The target is the bacterial helix-hairpin-helix DNA-binding motif class 1 domain-containing protein.

Target sequence: MQWIKHLFAAALLSVSLLAGAAEPTDAKINLNTATAAELTQLNGIGKAKAEAIVLFRKQQGGFKSVDELTQIKGIGAAIVDKNRARLTLE

Starting nanobody, numbered sequentially along the chain: QLQLVESGGGLVQAGGSMRLSCAASRNIDNDFVGWHRQAPGKQRELVAKIFQRFIRYADSVKGRFTISRDNTKNTVYLQMNSLKVEDTAVYYCAAFVYAEKKDYWGQGTQVTVSS

Predicted complex (target, then binder):
Amino acid sequence: MQWIKHLFAAALLSVSLLAGAAEPTDAKINLNTATAAELTQLNGIGKAKAEAIVLFRKQQGGFKSVDELTQIKGIGAAIVDKNRARLTLE
Amino acid sequence: QLQLVESGGGLVQAGGSMRLSCAASRNIDNDFVGWHRQAPGKQRELVAKIFQRFIRYADSVKGRFTISRDNTKNTVYLQMNSLKVEDTAVYYCAAFVYAEKKDYWGQGTQVTVSS
């Protein structure tokens, strides 16, 4: 009984971790606090775009919506949509 | 070091127009660039700022002033229309350089609006 509970718990955690490896349940990237290095993990966001995001955030006191990313050159609606599930503002 | 040189200031009658230019010593496409102004006895205030596609204006100048950028000339402009006496100030160009975490300022250009 007790070893079966540990087996099921471990299996459930393993399945969650495997699904999480490809699922957006990985830690979301906070657009308002993430470092430039963290932002480069986003689809279509390289070093230059990540630095532009951090600069925009600093000068504006944060993002008010994820869609404000389109103010940055080279970030269009398609890039925003591809990353939306991984982003949070808090 | 980034250098910013303002030009285009002078004397203009109320209701008139004037264009200020801010020439940068290098490419500023990835810098936040803005115009600030300081009237006698007042604190320096933001007038307009531009970063890539983003533009923001102070409420007091919306609809009258337009900021723009010519990246081929490393120059930011401030078109000022329908000028009022209260627009009289020294206008400063400023840029924030992210890589250096530093603001750079020009020496300013005087704009005087006479009634």

Every structure and binding outcome described here is computed rather than measured.

## Mutant 1: positions 29 and 53

Q: In the binder, CDR1 Asp29 grazes target Lys73. CDR2 Arg53 hydrogen-bonds to the target backbone at Thr70 and Ile75, and rests against Gln71 with a bond between their backbones. Does p.Asp29Glu with p.Arg53Gly gain or lose affinity compared with the starting design?

A: It is predicted to lose affinity. No reliable pose emerges. Losing the arginine's grip on the target backbone is a plausible cause, although the two mutations are not separated here.

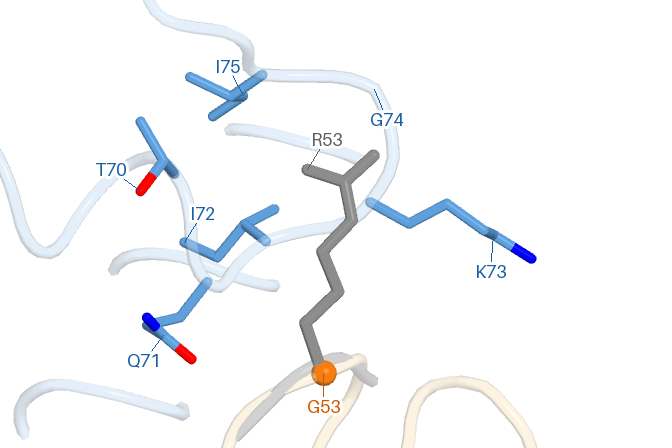
Mutation p.Arg53Gly is overlaid on the parent pose, with the old residue gray, the new one orange and target Thr70 through Ile75 blue. Throughout, dashed lines are the polar contacts of just the one model drawn; the text goes by what most predictions agree on, which may be fewer bonds.

## Mutant 2: positions 53 and 56

Q: Binder Arg53 holds the target backbone, while nearby binder Arg56 only brushes target Gln60. Can you tell whether p.Arg53Ala with p.Arg56Asn damages the interface?

A: Yes, binding is predicted to suffer. The binder's placement becomes uncertain. Alanine cannot make arginine's side-chain hydrogen bonds, which may matter, but the second mutation could contribute.

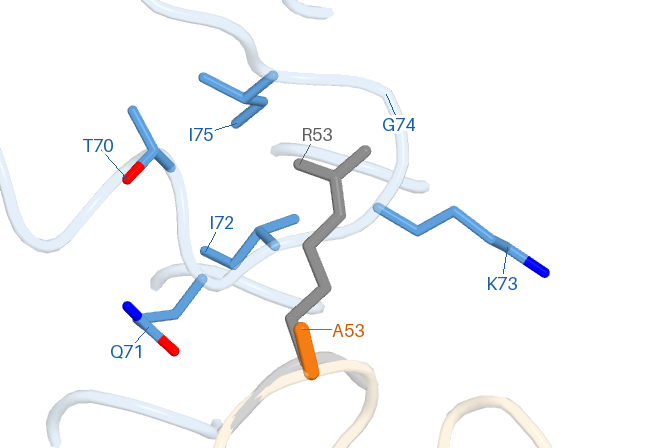
Mutation p.Arg53Ala is overlaid on the parent pose beside target Thr70 through Ile75.

## Mutant 3: position 52

Q: Binder Gln52, in CDR2, lies against target loop residues Ile72 and Lys73 and hydrogen-bonds to the latter's backbone. Gain, loss or no change from p.Gln52Asn?

A: A predicted loss. The new contacts cannot be assigned. Asparagine keeps the amide but is one carbon shorter, so it probably struggles to reach the loop.

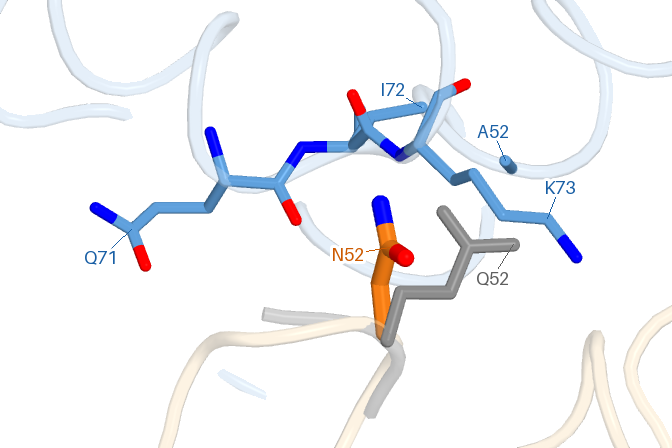
Mutation p.Gln52Asn is superimposed on the parent pose near target Ala52, Gln71, Ile72 and Lys73.

## Mutant 4: positions 30 and 54

Q: The binder's CDR1 Asn30 skims target Leu55, and its CDR2 Phe54 nestles against target Phe56, Gln60 and Gln71. Does p.Asn30His with p.Phe54Tyr gain or lose affinity?

A: It loses predicted affinity. No dependable complex is found. Tyrosine's added hydroxyl may fit poorly among those target residues, though the bulkier histidine could also be responsible.

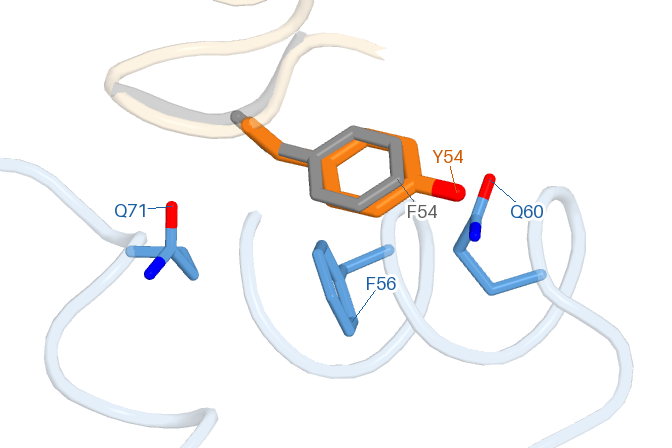
Mutation p.Phe54Tyr is laid onto the parent pose beside target Phe56, Gln60 and Gln71.

## Mutant 5: position 96

Q: Binder Phe96, in CDR3, leans on target helix residues Leu55, Lys58 and Gln59. Would you say p.Phe96Tyr damages the interface?

A: No, it is predicted to benefit binding, and this mutant becomes the parent sequence. Tyr96 keeps the same partners, while binder Gln52 loses its packing against target Ile72. A hydroxyl may suit the polar lysine and glutamine nearby, but the contacts do not explain the gain.

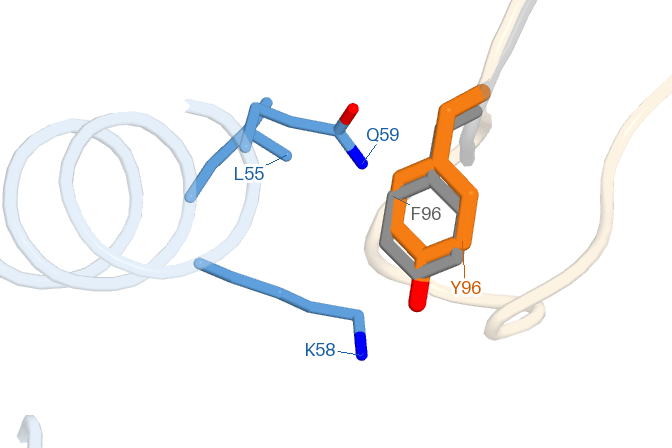
Mutation p.Phe96Tyr appears with target Leu55, Lys58 and Gln59.

## Mutant 6: positions 32 and 54

Q: Binder Phe32, in CDR1, covers target Leu55, Phe56 and Gln59, and binder Phe54 also meets target Phe56. Gain, loss or no change from p.Phe32Asn with p.Phe54Asn?

A: A large predicted loss. The binder has no clear placement. Two small amides probably cannot cover the hydrophobic patch as the rings do, though their separate effects are unknown.

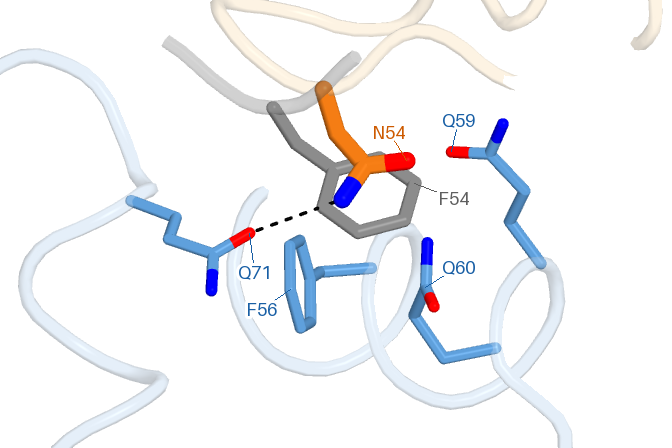
Mutation p.Phe54Asn appears with target Phe56, Gln59, Gln60 and Gln71.

## Mutant 7: positions 32 and 96

Q: Binder Phe32 and Tyr96 both touch target Leu55 and Gln59. Does p.Phe32Tyr with p.Tyr96Arg gain or lose affinity compared with the parent sequence?

A: Predicted affinity falls sharply. The pose is too uncertain to read. Arginine might be repelled by target Lys58, or the new hydroxyl at binder position 32 might be costly to bury.

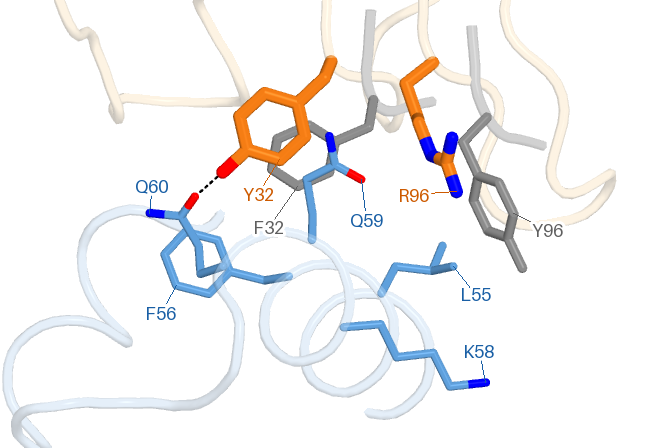
Mutations p.Phe32Tyr and p.Tyr96Arg are shown with target Leu55, Phe56, Lys58, Gln59 and Gln60.

## Mutant 8: positions 51 and 98

Q: The binder's CDR2 Phe51 sits on target Ala52, Leu55 and Phe56, and its CDR3 Tyr98 on target Glu51, Val54 and Leu55. Does p.Phe51Met with p.Tyr98Leu damage the interface?

A: Yes, modelled binding suffers greatly. No trustworthy pose remains. Both replacements are hydrophobic, which suggests that the helix needs the breadth of a ring at one or both positions.

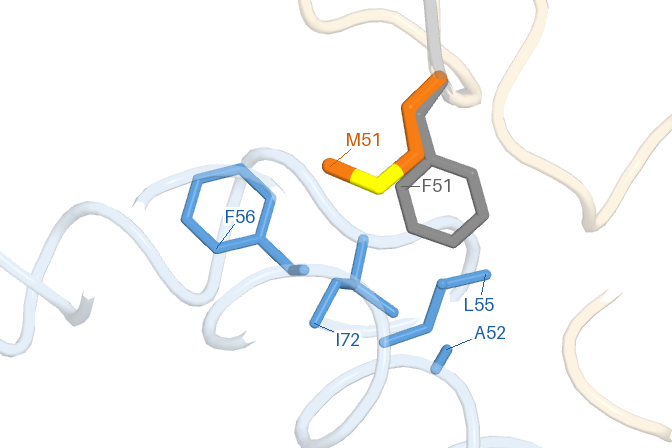
Mutation p.Phe51Met is overlaid on the parent pose near target Ala52, Leu55, Phe56 and Ile72.

## Mutant 9: position 54

Q: Binder Phe54 fits against target Phe56, Gln60 and Gln71. Gain, loss or no change from p.Phe54Ile alone?

A: A large computed loss. Although no contacts can be assigned, this mutant isolates the position. Isoleucine branches near the backbone and probably cannot reproduce the flat ring's fit against target Phe56.

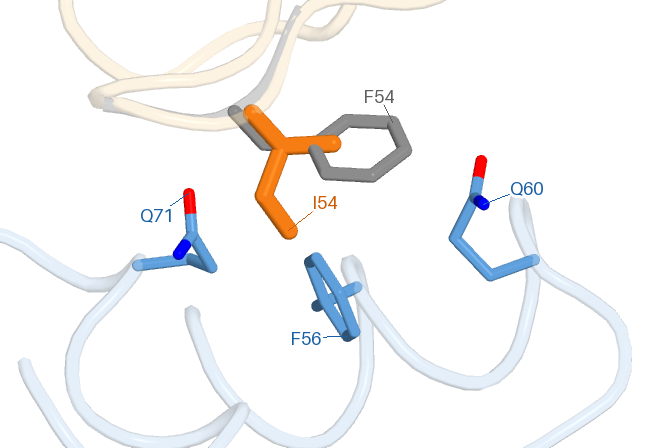
Mutation p.Phe54Ile is superimposed on the parent pose beside target Phe56, Gln60 and Gln71.

## Mutant 10: positions 29 and 101

Q: In the parent sequence, neither CDR1 Asp29 nor CDR3 Lys101 touches the target consistently. Does p.Asp29Glu with p.Lys101Glu gain or lose affinity?

A: It gains predicted affinity, and both mutations carry forward. Binder Glu29 forms a salt bridge with target Lys73, presumably thanks to its longer reach, while Glu101 finds no stable partner. The bridge is an attractive explanation, but the charge reversal may also help. The result points toward p.Arg53Gly as the liability in mutant 1, which also contains Glu29.

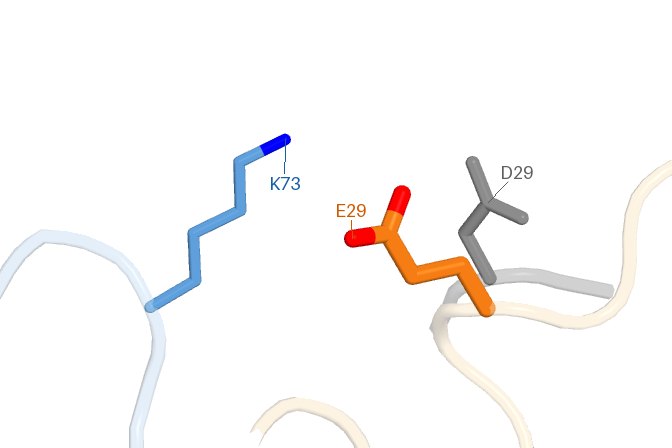
Mutation p.Asp29Glu is shown with target Lys73.

## Mutant 11: position 54

Q: Binder Phe54 still contacts target Phe56, Gln60 and Gln71. Can you tell whether p.Phe54Met damages the interface?

A: Yes, binding is expected to suffer. Methionine keeps those partners, and binder Arg56 gains a salt bridge with target Glu68, but binder Phe32 loses its packing against target Phe56. The flexible chain seems to fill the site without supporting the surrounding rings as well.

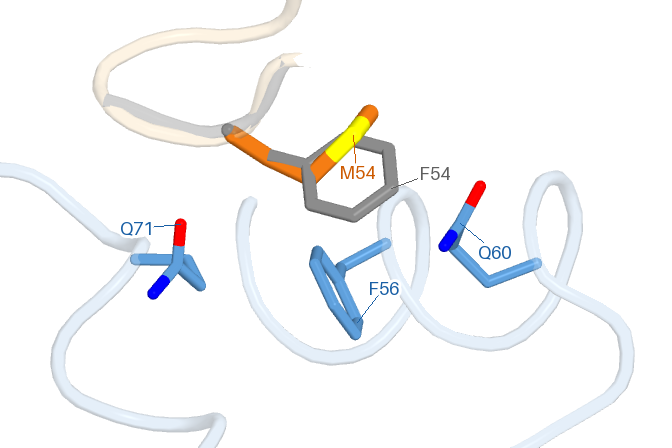
Mutation p.Phe54Met appears with target Phe56, Gln60 and Gln71.

## Mutant 12: positions 52 and 54

Q: Binder Gln52 bonds to the backbone of target Lys73, and binder Phe54 presses on target Phe56, Gln60 and Gln71. Gain, loss or no change from p.Gln52His with p.Phe54Gln?

A: A large predicted loss. No settled pose results. Histidine may miss the backbone bond, and glutamine puts a polar group where a ring packs, so either or both could be at fault.

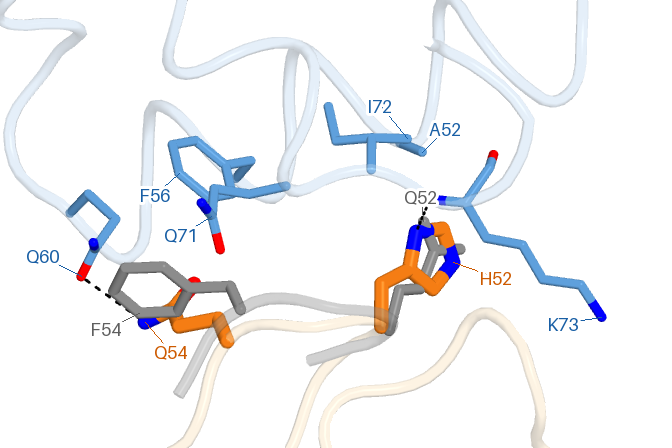
Mutations p.Gln52His and p.Phe54Gln are shown with target Ala52, Phe56, Gln60 and Gln71 through Lys73.

## Mutant 13: positions 54 and 96

Q: Binder Phe54 meets the patch around target Phe56, while binder Tyr96 lies along target Leu55, Lys58 and Gln59. Does p.Phe54Ile with p.Tyr96Leu gain or lose affinity?

A: It loses a great deal of predicted affinity. The binder cannot be placed reliably. Since p.Phe54Ile alone has a similar effect, it could account for the result, which tells us little about leucine.

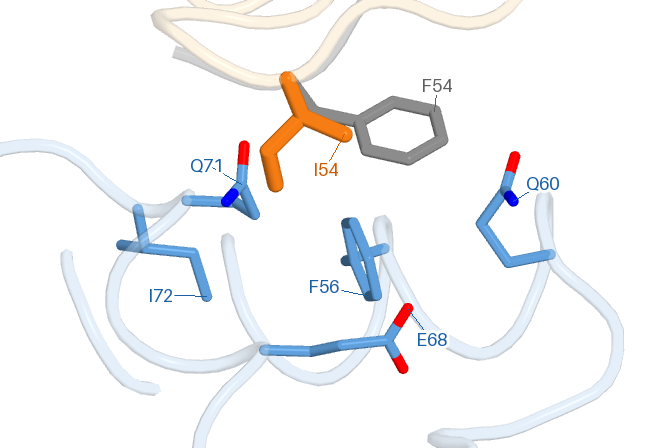
Mutation p.Phe54Ile is laid onto the parent pose near target Phe56, Gln60, Glu68, Gln71 and Ile72.

## Mutant 14: position 54

Q: Consider again the ring of binder Phe54 against target Phe56, Gln60 and Gln71. Would p.Phe54Leu damage the interface?

A: Yes, predicted binding suffers badly. The contacts are unresolved. Leucine branches farther out than isoleucine yet also falls far short, suggesting that the site selects for ring shape as well as hydrophobicity.

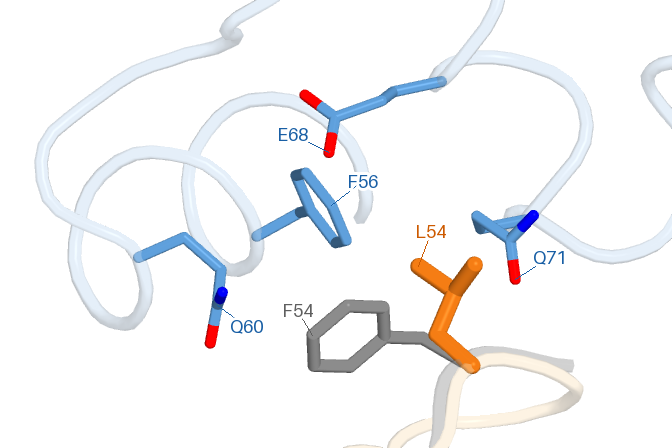
Mutation p.Phe54Leu is overlaid on the parent pose beside target Phe56, Gln60, Glu68 and Gln71.

## Mutant 15: positions 56 and 96

Q: Binder Arg56 just reaches target Gln60, and binder Tyr96 spans target Leu55, Lys58 and Gln59. Gain, loss or no change from p.Arg56Lys with p.Tyr96Asn?

A: A large predicted gain, and both mutations enter the parent sequence. Binder Lys56 has no lasting contact, and Asn96 touches only target Gln59. The backbone of binder Glu100 now hydrogen-bonds to target Lys58, while binder Tyr98 lets go of target Leu55. The smaller asparagine may let CDR3 settle differently against the helix, but neither mutation is tested alone.

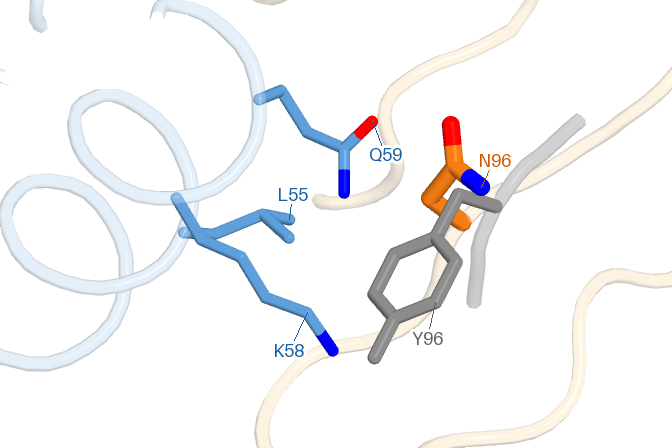
Mutation p.Tyr96Asn appears with target Leu55, Lys58 and Gln59.

## Mutant 16: position 103

Q: Binder Asp103, in CDR3, has no regular partner on the target. Does p.Asp103Thr gain or lose affinity?

A: It gains affinity in the prediction and becomes the parent sequence. Threonine makes no persistent contact either, but binder Glu101 now forms a salt bridge with target Lys58. The effect is probably indirect: removing a nearby negative charge may help the loop position that glutamate.

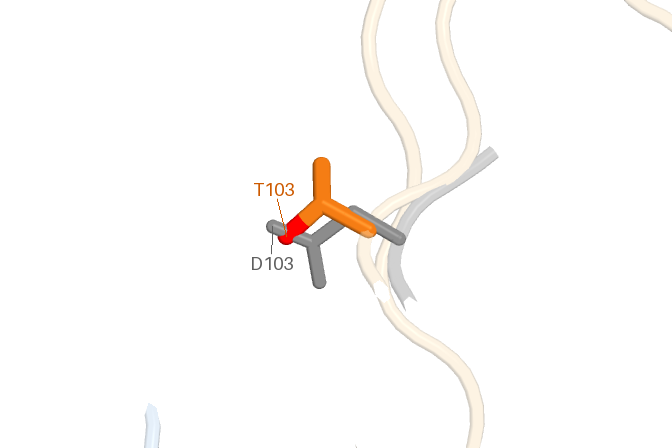
Mutation p.Asp103Thr is shown with no target residue close enough to draw.

## Mutant 17: position 53

Q: Binder Arg53 still bonds to the target backbone at Thr70, Gln71 and Ile75. Can you tell whether p.Arg53Ile damages the interface?

A: Yes, binding is predicted to suffer. Isoleucine keeps the packing and backbone bond with target Gln71 but drops the bonds to Thr70 and Ile75. Binder Phe54 also loses its backbone bond to target Gln71, although binder Gln52 regains target Ile72. Hydrophobic bulk apparently cannot replace arginine's long, hydrogen-donating side chain.

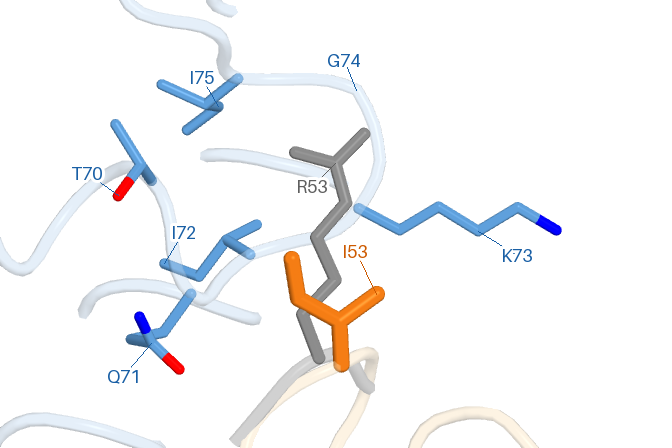
Mutation p.Arg53Ile appears with target Thr70 through Ile75.

## What the predictions favor

The best design is mutant 16, predicted to bind far better than the start. It carries p.Asp29Glu, p.Arg56Lys, p.Phe96Asn, p.Lys101Glu and p.Asp103Thr.

Final sequence: QLQLVESGGGLVQAGGSMRLSCAASRNIENDFVGWHRQAPGKQRELVAKIFQRFIKYADSVKGRFTISRDNTKNTVYLQMNSLKVEDTAVYYCAANVYAEEKTYWGQGTQVTVSS

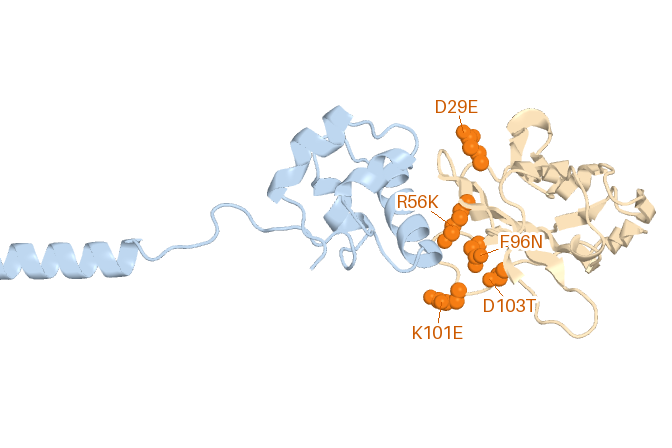
The final complex shows the target in pale blue and the binder in pale orange, with side chains that differ from the start as orange spheres.

The predictions favor aromatic cover for the target's helical face, with binder Phe32, Phe51 and Phe54 around target Phe56, and binder Tyr98 on target Glu51 and Val54. The case is strongest for Phe54, since the other three change only in paired mutations.

Around that core, they favor long polar side chains. Binder Gln52 and Arg53 bond to the target backbone between Thr70 and Ile75, and binder Lys49, never varied, bonds to target Gln60. Binder Glu29 and Glu101 pair with target Lys73 and Lys58, respectively. Elsewhere in the binder, the small polar Asn96 is favored in combination with Lys56, and threonine is preferred to aspartate at 103.

The binder changes to avoid, by these predictions, are shortening Gln52, removing the hydrogen-bonding side chain of Arg53, and trading the core rings, especially Phe54, for aliphatic or polar side chains.